Side-chain edits in a minibinder for 7,8-dihydro-8-oxoguanine-triphosphatase

The target was 7,8-dihydro-8-oxoguanine-triphosphatase, an enzyme from Actinomycetota.

Target sequence: MTDKYLAYGRLIRGGKILFLRRRPGSFLGGHWELPGGTVEPGEPPPATAVREFAEETGLTVRITGERGAHSWDDVEGRPMRIHATVYALAEDEPGDVVLNPDEHDAFAWYTPEEAAVLDLASHFRQSLED

Starting minibinder, 89 residues: SRSPRFRRAVELSKRLKNPKIRAAFERLLDIVEAGGPGDDEKMANILNAVVRIATKEDPRVEEVAHQFLEATDGKPEDGMYSLLAYLAR

Folding the sequences together gives this model.
Amino acid sequence: MTDKYLAYGRLIRGGKILFLRRRPGSFLGGHWELPGGTVEPGEPPPATAVREFAEETGLTVRITGERGAHSWDDVEGRPMRIHATVYALAEDEPGDVVLNPDEHDAFAWYTPEEAAVLDLASHFRQSLED
Amino acid sequence: SRSPRFRRAVELSKRLKNPKIRAAFERLLDIVEAGGPGDDEKMANILNAVVRIATKEDPRVEEVAHQFLEATDGKPEDGMYSLLAYLAR
Repeated sequence: MTDKYLAYGRLIRGGKILFLRRRPGSFLGGHWELPGGTVEPGEPPPATAVREFAEETGLTVRITGERGAHSWDDVEGRPMRIHATVYALAEDEPGDVVLNPDEHDAFAWYTPEEAAVLDLASHFRQSLED
Repeated sequence: SRSPRFRRAVELSKRLKNPKIRAAFERLLDIVEAGGPGDDEKMANILNAVVRIATKEDPRVEEVAHQFLEATDGKPEDGMYSLLAYLAR
């Protein structure tokens, strides 16, 4: 049995959350997601959220809390369980968003109400609440 | 010969009742069998269309597709196998 961990970050400016849009030509291209990625072996999940946020947005952030966790089993029957955690983030100084176009083609700041109607994974939806 | 995973996928595709979805998986399996470079984008586009169609019949499909995206690191071939196994249940 293998456990896979994913870590994401929620950053708020003026009541809005930063989302990234998956590039066209990728699986679920055009869908919106929080910045984040796979936890590397030996890496604490909060450190993953900070590292991936910097890689995907160019922003420097720090952890202020945990907003939610969600787990599921792989449907194809591989012996794998997936764990996704969303961390609350803050900036000391607001920076400019700079995307990696190999992964994402757009970013946007959405209120929780706007985000609730986006094409989002359920494991992000709990993190929309303050 | 083809892998056991691929042969199972061929069998599962025959269980799909929606003819558009079945045709899409037949095309996906042809792409995997041919084994060409640059196939990932082509497969992703077909899979994205399958998700749109299947979600109209079962709203849970879009959520499950997001779960497969994370489990497979977004790799279209692995995503194809996972989505097919779900839809053929």

The site included a target loop running from Gly25 to Gly29, strand residues such as Lys4, Leu6, Arg22, His31 and Trp72, a loop around Val75, and the stretch from Asp119 to His123. The binder faced it mainly with helices 3 and 4.

All structures and binding changes described here were predicted by a computational model, and none was observed experimentally. Each variant was compared with the parent sequence, meaning the best design up to that point, and its edit was carried forward only where stated. Edits always refer to binder residues.

Variant 1. Phe68Trp, in helix 4, was predicted to impair binding severely. The original phenylalanine rested against target Val75. With tryptophan, the binder could not be placed reliably on the target, so there were no trustworthy new contacts to compare. The larger ring may not have fitted the available space.

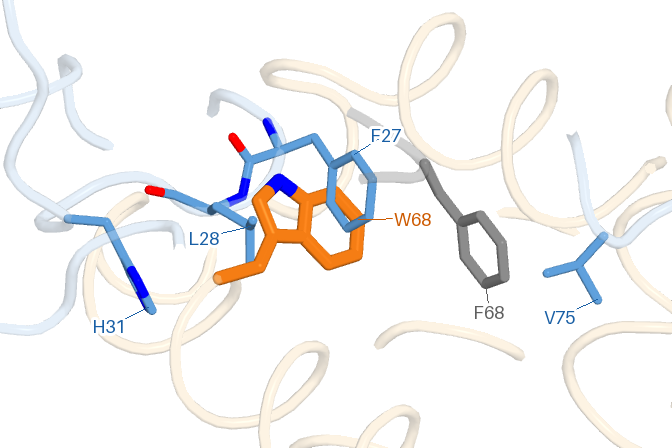
Phe68Trp laid onto the parent's pose, with the old side chain in gray, the new one in orange, and target Phe27, Leu28, His31 and Val75 in blue. Here and below, any dashes link polar atoms that lie close in one sampled model; the text follows the consensus of the predictions, so the two can differ.

Variant 2. Leu69Ala, one residue along helix 4, was strongly disfavored by the calculation. Leucine lay against target Arg22, Phe27 and Leu28, whereas alanine no longer reached Arg22. Binder Asn48 also lost its packing with target Phe27, and binder Glu70 its backbone hydrogen bond to target Lys4. Shortening the side chain probably left a largely nonpolar space underfilled.

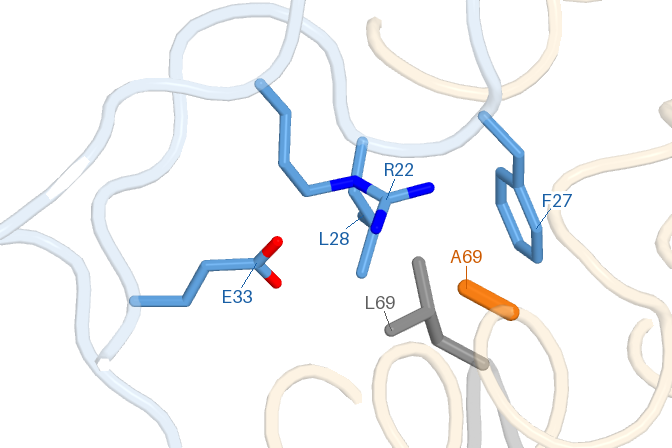
Leu69Ala beside target Arg22, Phe27, Leu28 and Glu33.

Variant 3. Glu70Ala, also in helix 4, was predicted to improve binding. Glutamate had hydrogen-bonded to target Tyr8, but it also sat near the negative charge of target Glu33. Alanine kept the backbone hydrogen bond to target Lys4 and the packing with target Leu6 and Trp72. Elsewhere, binder Glu63 gained a hydrogen bond to the backbone of target Ser122, while binder His66 lost one to target His31. Relief of charge repulsion plausibly outweighed the lost bonds. This variant became the parent sequence.

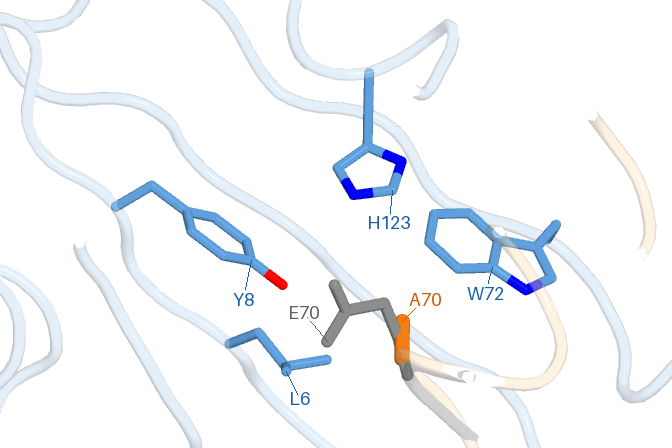
Glu70Ala with target Leu6, Tyr8, Trp72 and His123.

Variant 4. With Glu41His in helix 3, the design was predicted to bind more weakly. Histidine retained glutamate's contact with target Gly25 and added a hydrogen bond to target Arg23, and binder His66 regained its bond to target His31. These gains did not explain the result. One possibility is that a negative charge suited the neighborhood of the target arginine better.

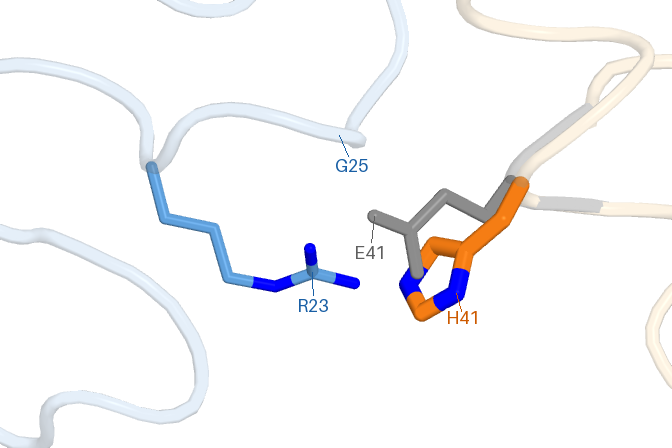
Glu41His near target Arg23 and Gly25.

Variant 5. The calculation disfavored Leu69Phe in helix 4. Phenylalanine met the same target residues as leucine, namely Arg22, Phe27 and Leu28. However, binder Glu62, Ala70 and Tyr86 lost their packing with target His31, Leu6 and Val75, respectively. The broad, flat ring may have kept its own contacts at the expense of the fit around it.

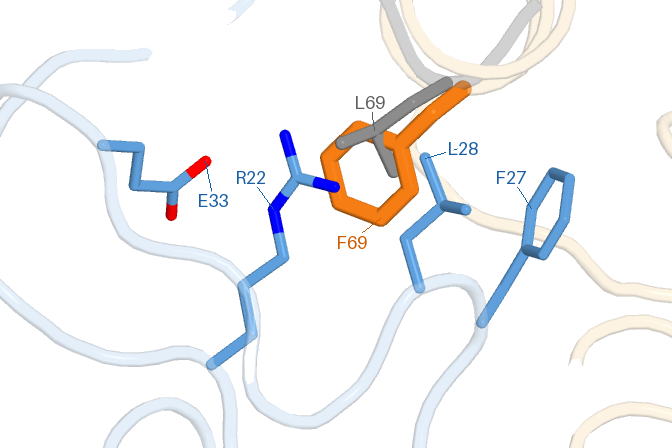
Leu69Phe among target Arg22, Phe27, Leu28 and Glu33.

Variant 6. Glu62Tyr, in helix 4, left predicted binding about the same. Glutamate had touched target His31 and Asp119, bringing like charges together. Tyrosine kept both contacts without the charge, packed against target Leu120 and hydrogen-bonded to that residue's backbone. Binder His66 regained its bond to target His31, while binder Ala70 lost contact with target Leu6. Removing an apparent repulsion brought no net benefit here, and Glu62 stayed.

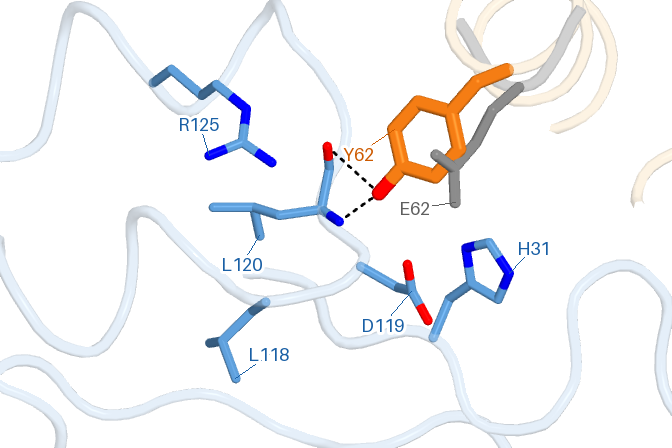
Glu62Tyr with target His31, Leu118, Asp119, Leu120 and Arg125.

Variant 7. Glu41Tyr, in helix 3, was predicted to impair binding greatly. Where glutamate had rested on target Gly25, tyrosine found no consistent partner. The binder shifted, losing the bond from its Glu63 to the backbone of target Ser122 and the contact of its Ala70 with target Leu6. Together with the histidine result, this suggested that an aromatic ring was a poor substitute for the flexible, acidic side chain.

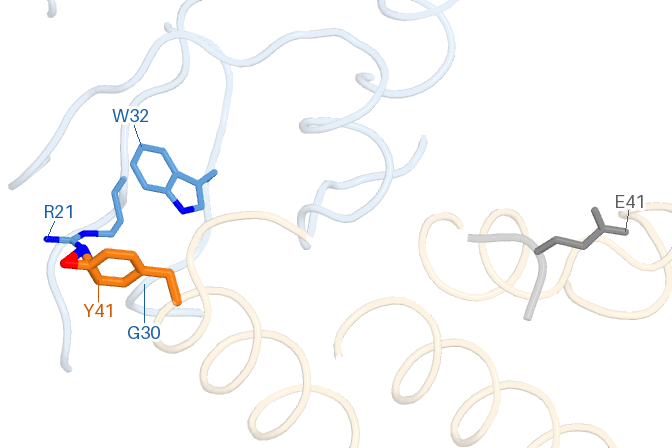
Glu41Tyr, with the parent binder laid onto the new pose, near target Arg21, Gly30 and Trp32.

Variant 8. Leu69Ala, now made in the parent sequence carrying Glu70Ala, was predicted to impair binding. Alanine again touched target Phe27 and Leu28 but fell short of Arg22. Binder Ala70 lost its hold on target Lys4 and Leu6, and binder Glu62 parted from target His31. The penalty was less pronounced than in variant 2, but leucine's reach seemed to matter in both backgrounds.

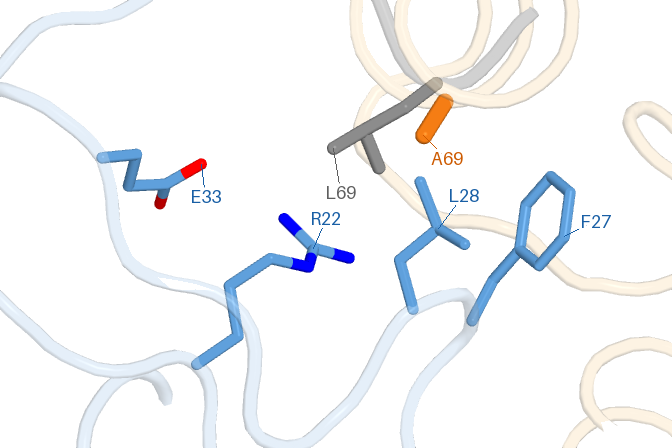
Leu69Ala shown against target Arg22, Phe27, Leu28 and Glu33.

Variant 9. His66Phe, in helix 4, gave a design predicted to bind more weakly. Both rings lay against target Leu28, His31, Leu120 and Ala121, and binder Glu62 gained a hydrogen bond to target His31. The contacts offered no clear cause. Histidine's smaller, polar ring may have been a better match for a patch that mixed nonpolar and polar groups.

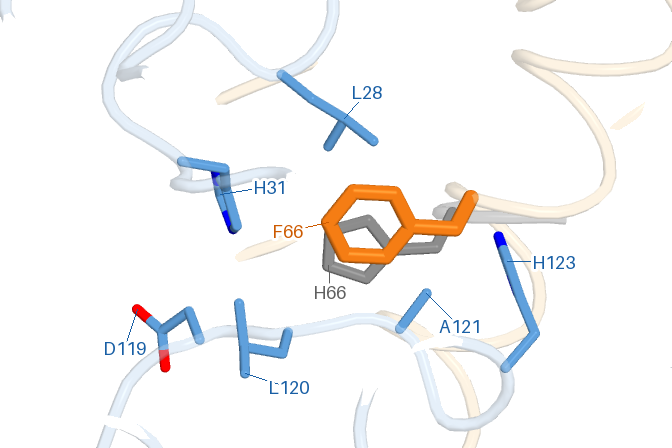
His66Phe amid target Leu28, His31, Asp119, Leu120, Ala121 and His123.

Variant 10. Asn48Gln, in helix 3, was heavily disfavored by the calculation. Asparagine hydrogen-bonded to the backbone of target Ser26 and Leu28 while leaning on Phe27 between them. Glutamine lost those interactions and only grazed target Leu28 and Gly29. Both side chains end in an amide, but hydrogen bonds depend on distance and angle, so the extra methylene probably put that group out of register with the loop.

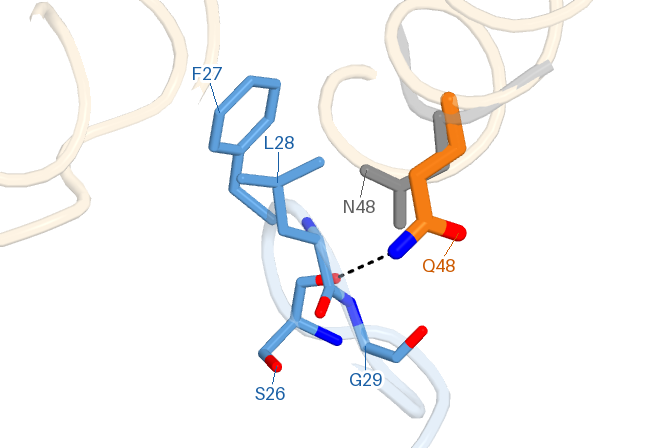
Asn48Gln beside target Ser26, Phe27, Leu28 and Gly29.

Variant 11. The design carrying His66Ile in helix 4 was predicted to bind far more weakly. Isoleucine kept histidine's contact with target Ala121 but lost target Leu28, His31 and Leu120. The binder also moved, giving up interactions with target Ser122, Leu6 and Val75. A short side chain branched close to the backbone apparently could not span this patch as histidine or even phenylalanine had.

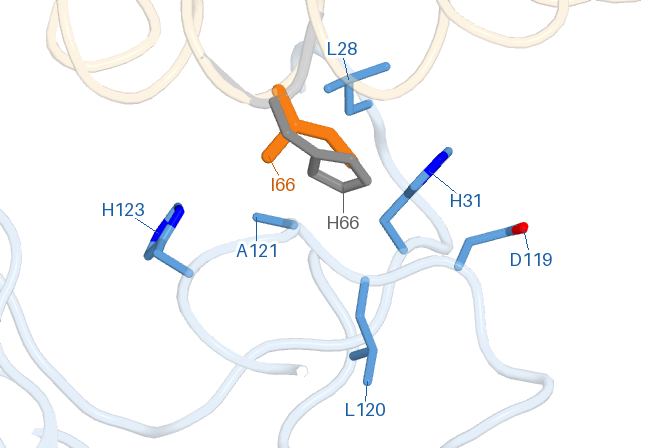
His66Ile with target Leu28, His31, Asp119, Leu120, Ala121 and His123.

Variant 12. Asn48Asp, in helix 3, was predicted to impair binding sharply. Aspartate retained the hydrogen bond to the backbone of target Leu28, but lost the bond to target Ser26 and the packing with target Phe27. It matches asparagine in length, yet its charged carboxylate can only accept hydrogen bonds. Read alongside variant 10, this implied that the loop needed both a donor and an acceptor at asparagine's reach.

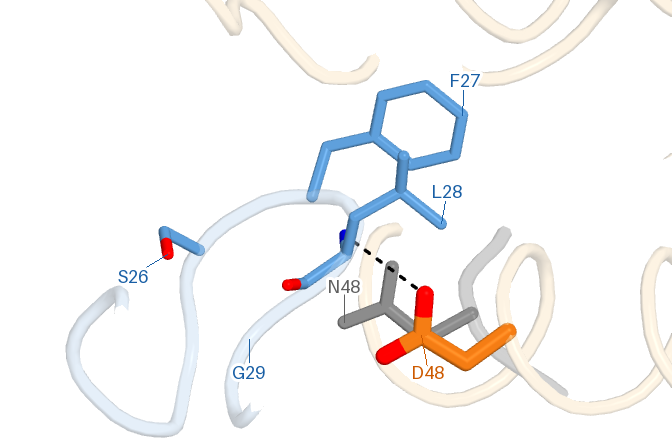
Asn48Asp next to target Ser26, Phe27, Leu28 and Gly29.

Variant 13. Gln67Met, in helix 4, made little difference to predicted binding. Methionine lay against target Trp72 as glutamine had, suggesting that the amide was dispensable for this contact. Binder His66 regained its bond to target His31, while binder Glu63 lost its bond to the backbone of target Ser122 and binder Ala70 lost contact with target Leu6. The edit was not kept.

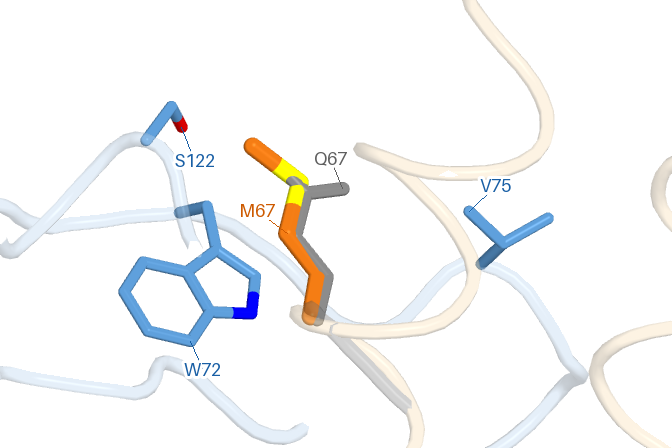
Gln67Met near target Trp72, Val75 and Ser122.

Variant 14. With Gly79Val in helix 5, the design was predicted to bind more tightly. Glycine had made no lasting contact with the target, whereas valine reached target Phe27, and binder Val51 now met that ring too. Binder Glu62 and His66 stopped packing against target His31, and binder Ala70 against target Leu6. Better nonpolar cover for the phenylalanine probably outweighed these losses. The parent sequence now carried Glu70Ala/Gly79Val.

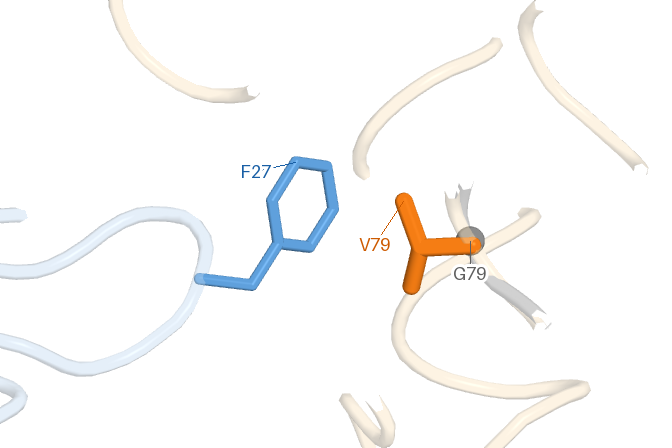
Gly79Val alongside target Phe27.

Variant 15. The calculation strongly disfavored Ala65Phe in helix 4. Alanine sat against target Leu28, and phenylalanine touched target Phe27 as well, as did binder Ala44 and Pro76. In exchange, binder Val51 lost target Phe27, binder Leu69 lost target Arg22, and binder His66 lost a hydrogen bond it had been making to target Asp119. The added bulk likely disturbed a region that was already closely fitted.

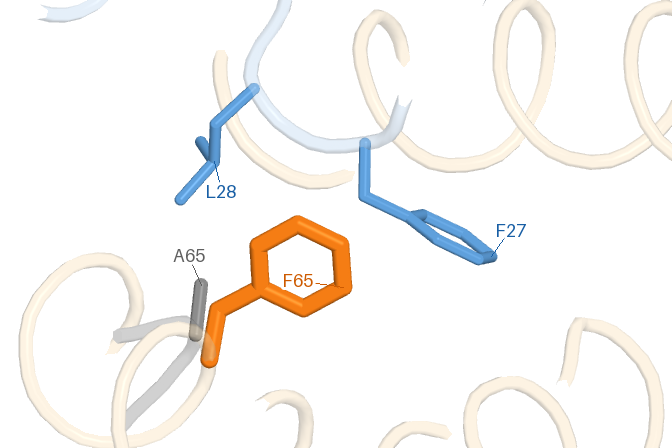
Ala65Phe with target Phe27 and Leu28.

Variant 16. Leu69Trp, in helix 4, produced a design predicted to bind much more weakly. Tryptophan kept leucine's contacts with target Arg22 and Phe27 but lost target Leu28. New packing of binder Ala65 with target Phe27, and of binder His66 with target His31, did not compensate. With smaller and larger replacements all disfavored, leucine's shape appeared to matter more than hydrophobicity alone.

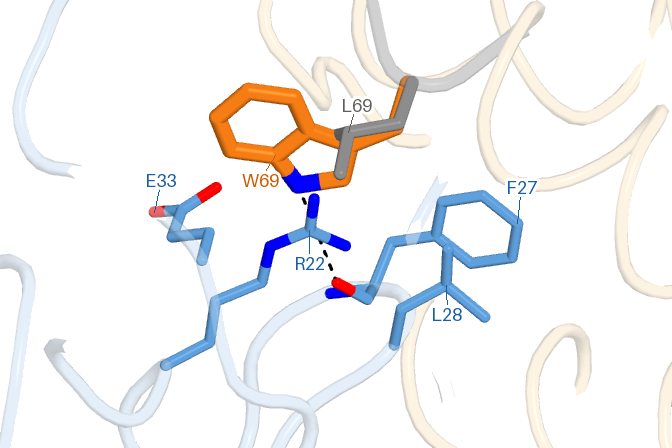
Leu69Trp beside target Arg22, Phe27, Leu28 and Glu33.

Variant 17. Asp39Ala, in helix 3, was predicted to leave binding essentially unchanged. Neither side chain engaged the target consistently, which probably explained why removing this charge had so little effect. The parent sequence kept its aspartate.

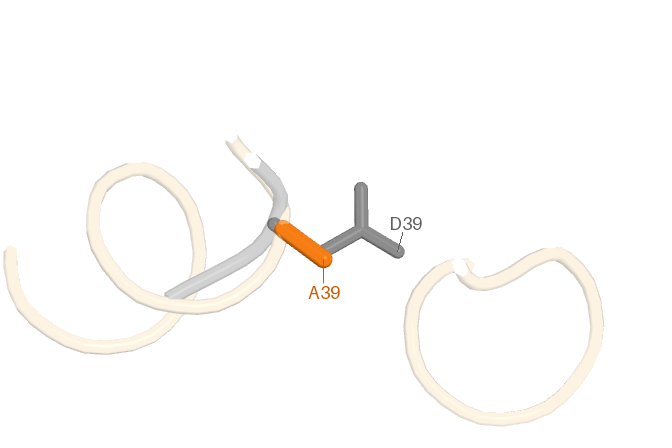
Asp39Ala, with no target residue close enough to be drawn.

Variant 18. Arg89Gln, at the binder's C terminus, was about neutral in the calculation. Neither arginine nor glutamine held a stable contact with the target, consistent with a loop position outside the interface. The edit was not carried forward.

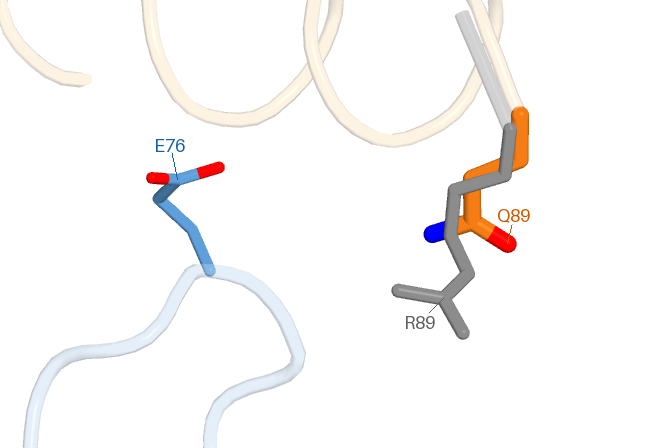
Arg89Gln shown with target Glu76.

The best design overall was variant 14, carrying Glu70Ala/Gly79Val. It was predicted to bind far more tightly than the starting design, and its interface was modelled with confidence.

Final sequence: SRSPRFRRAVELSKRLKNPKIRAAFERLLDIVEAGGPGDDEKMANILNAVVRIATKEDPRVEEVAHQFLAATDGKPEDVMYSLLAYLAR

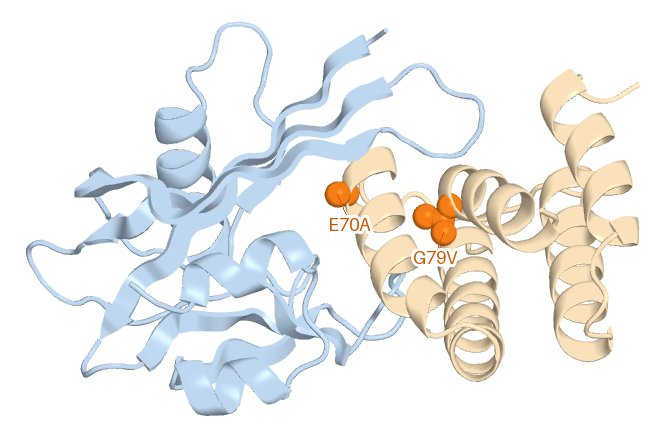
The whole final complex, with the target in pale blue, the binder in pale orange and the side chains changed by Glu70Ala/Gly79Val as orange spheres.

Taken together, the predictions favored a binder fitted closely around target Phe27 and Leu28. At binder position 48 they preferred asparagine, whose short amide bonded to the loop backbone. In helix 4 they preferred a small alanine at 65, histidine at 66 to bridge target Leu28 and the Asp119 to Ala121 stretch, phenylalanine over tryptophan at 68, and leucine at 69 to span target Arg22, Phe27 and Leu28. They also favored a small, uncharged residue at binder position 70, near target Glu33, and a nonpolar valine at 79, against target Phe27. Glutamate was preferred at binder position 41, while positions 39, 62, 67 and 89 each tolerated the one replacement tried.

The calculation argued against larger aromatic rings at binder positions 65, 66, 68 and 69, histidine or tyrosine at 41, shorter side chains at 66 and 69, glutamate at 70, and a longer or acidic residue at 48. Extra contacts alone were a poor guide to predicted binding, which seemed to depend more on each side chain having the size, shape and charge to suit its part of the target.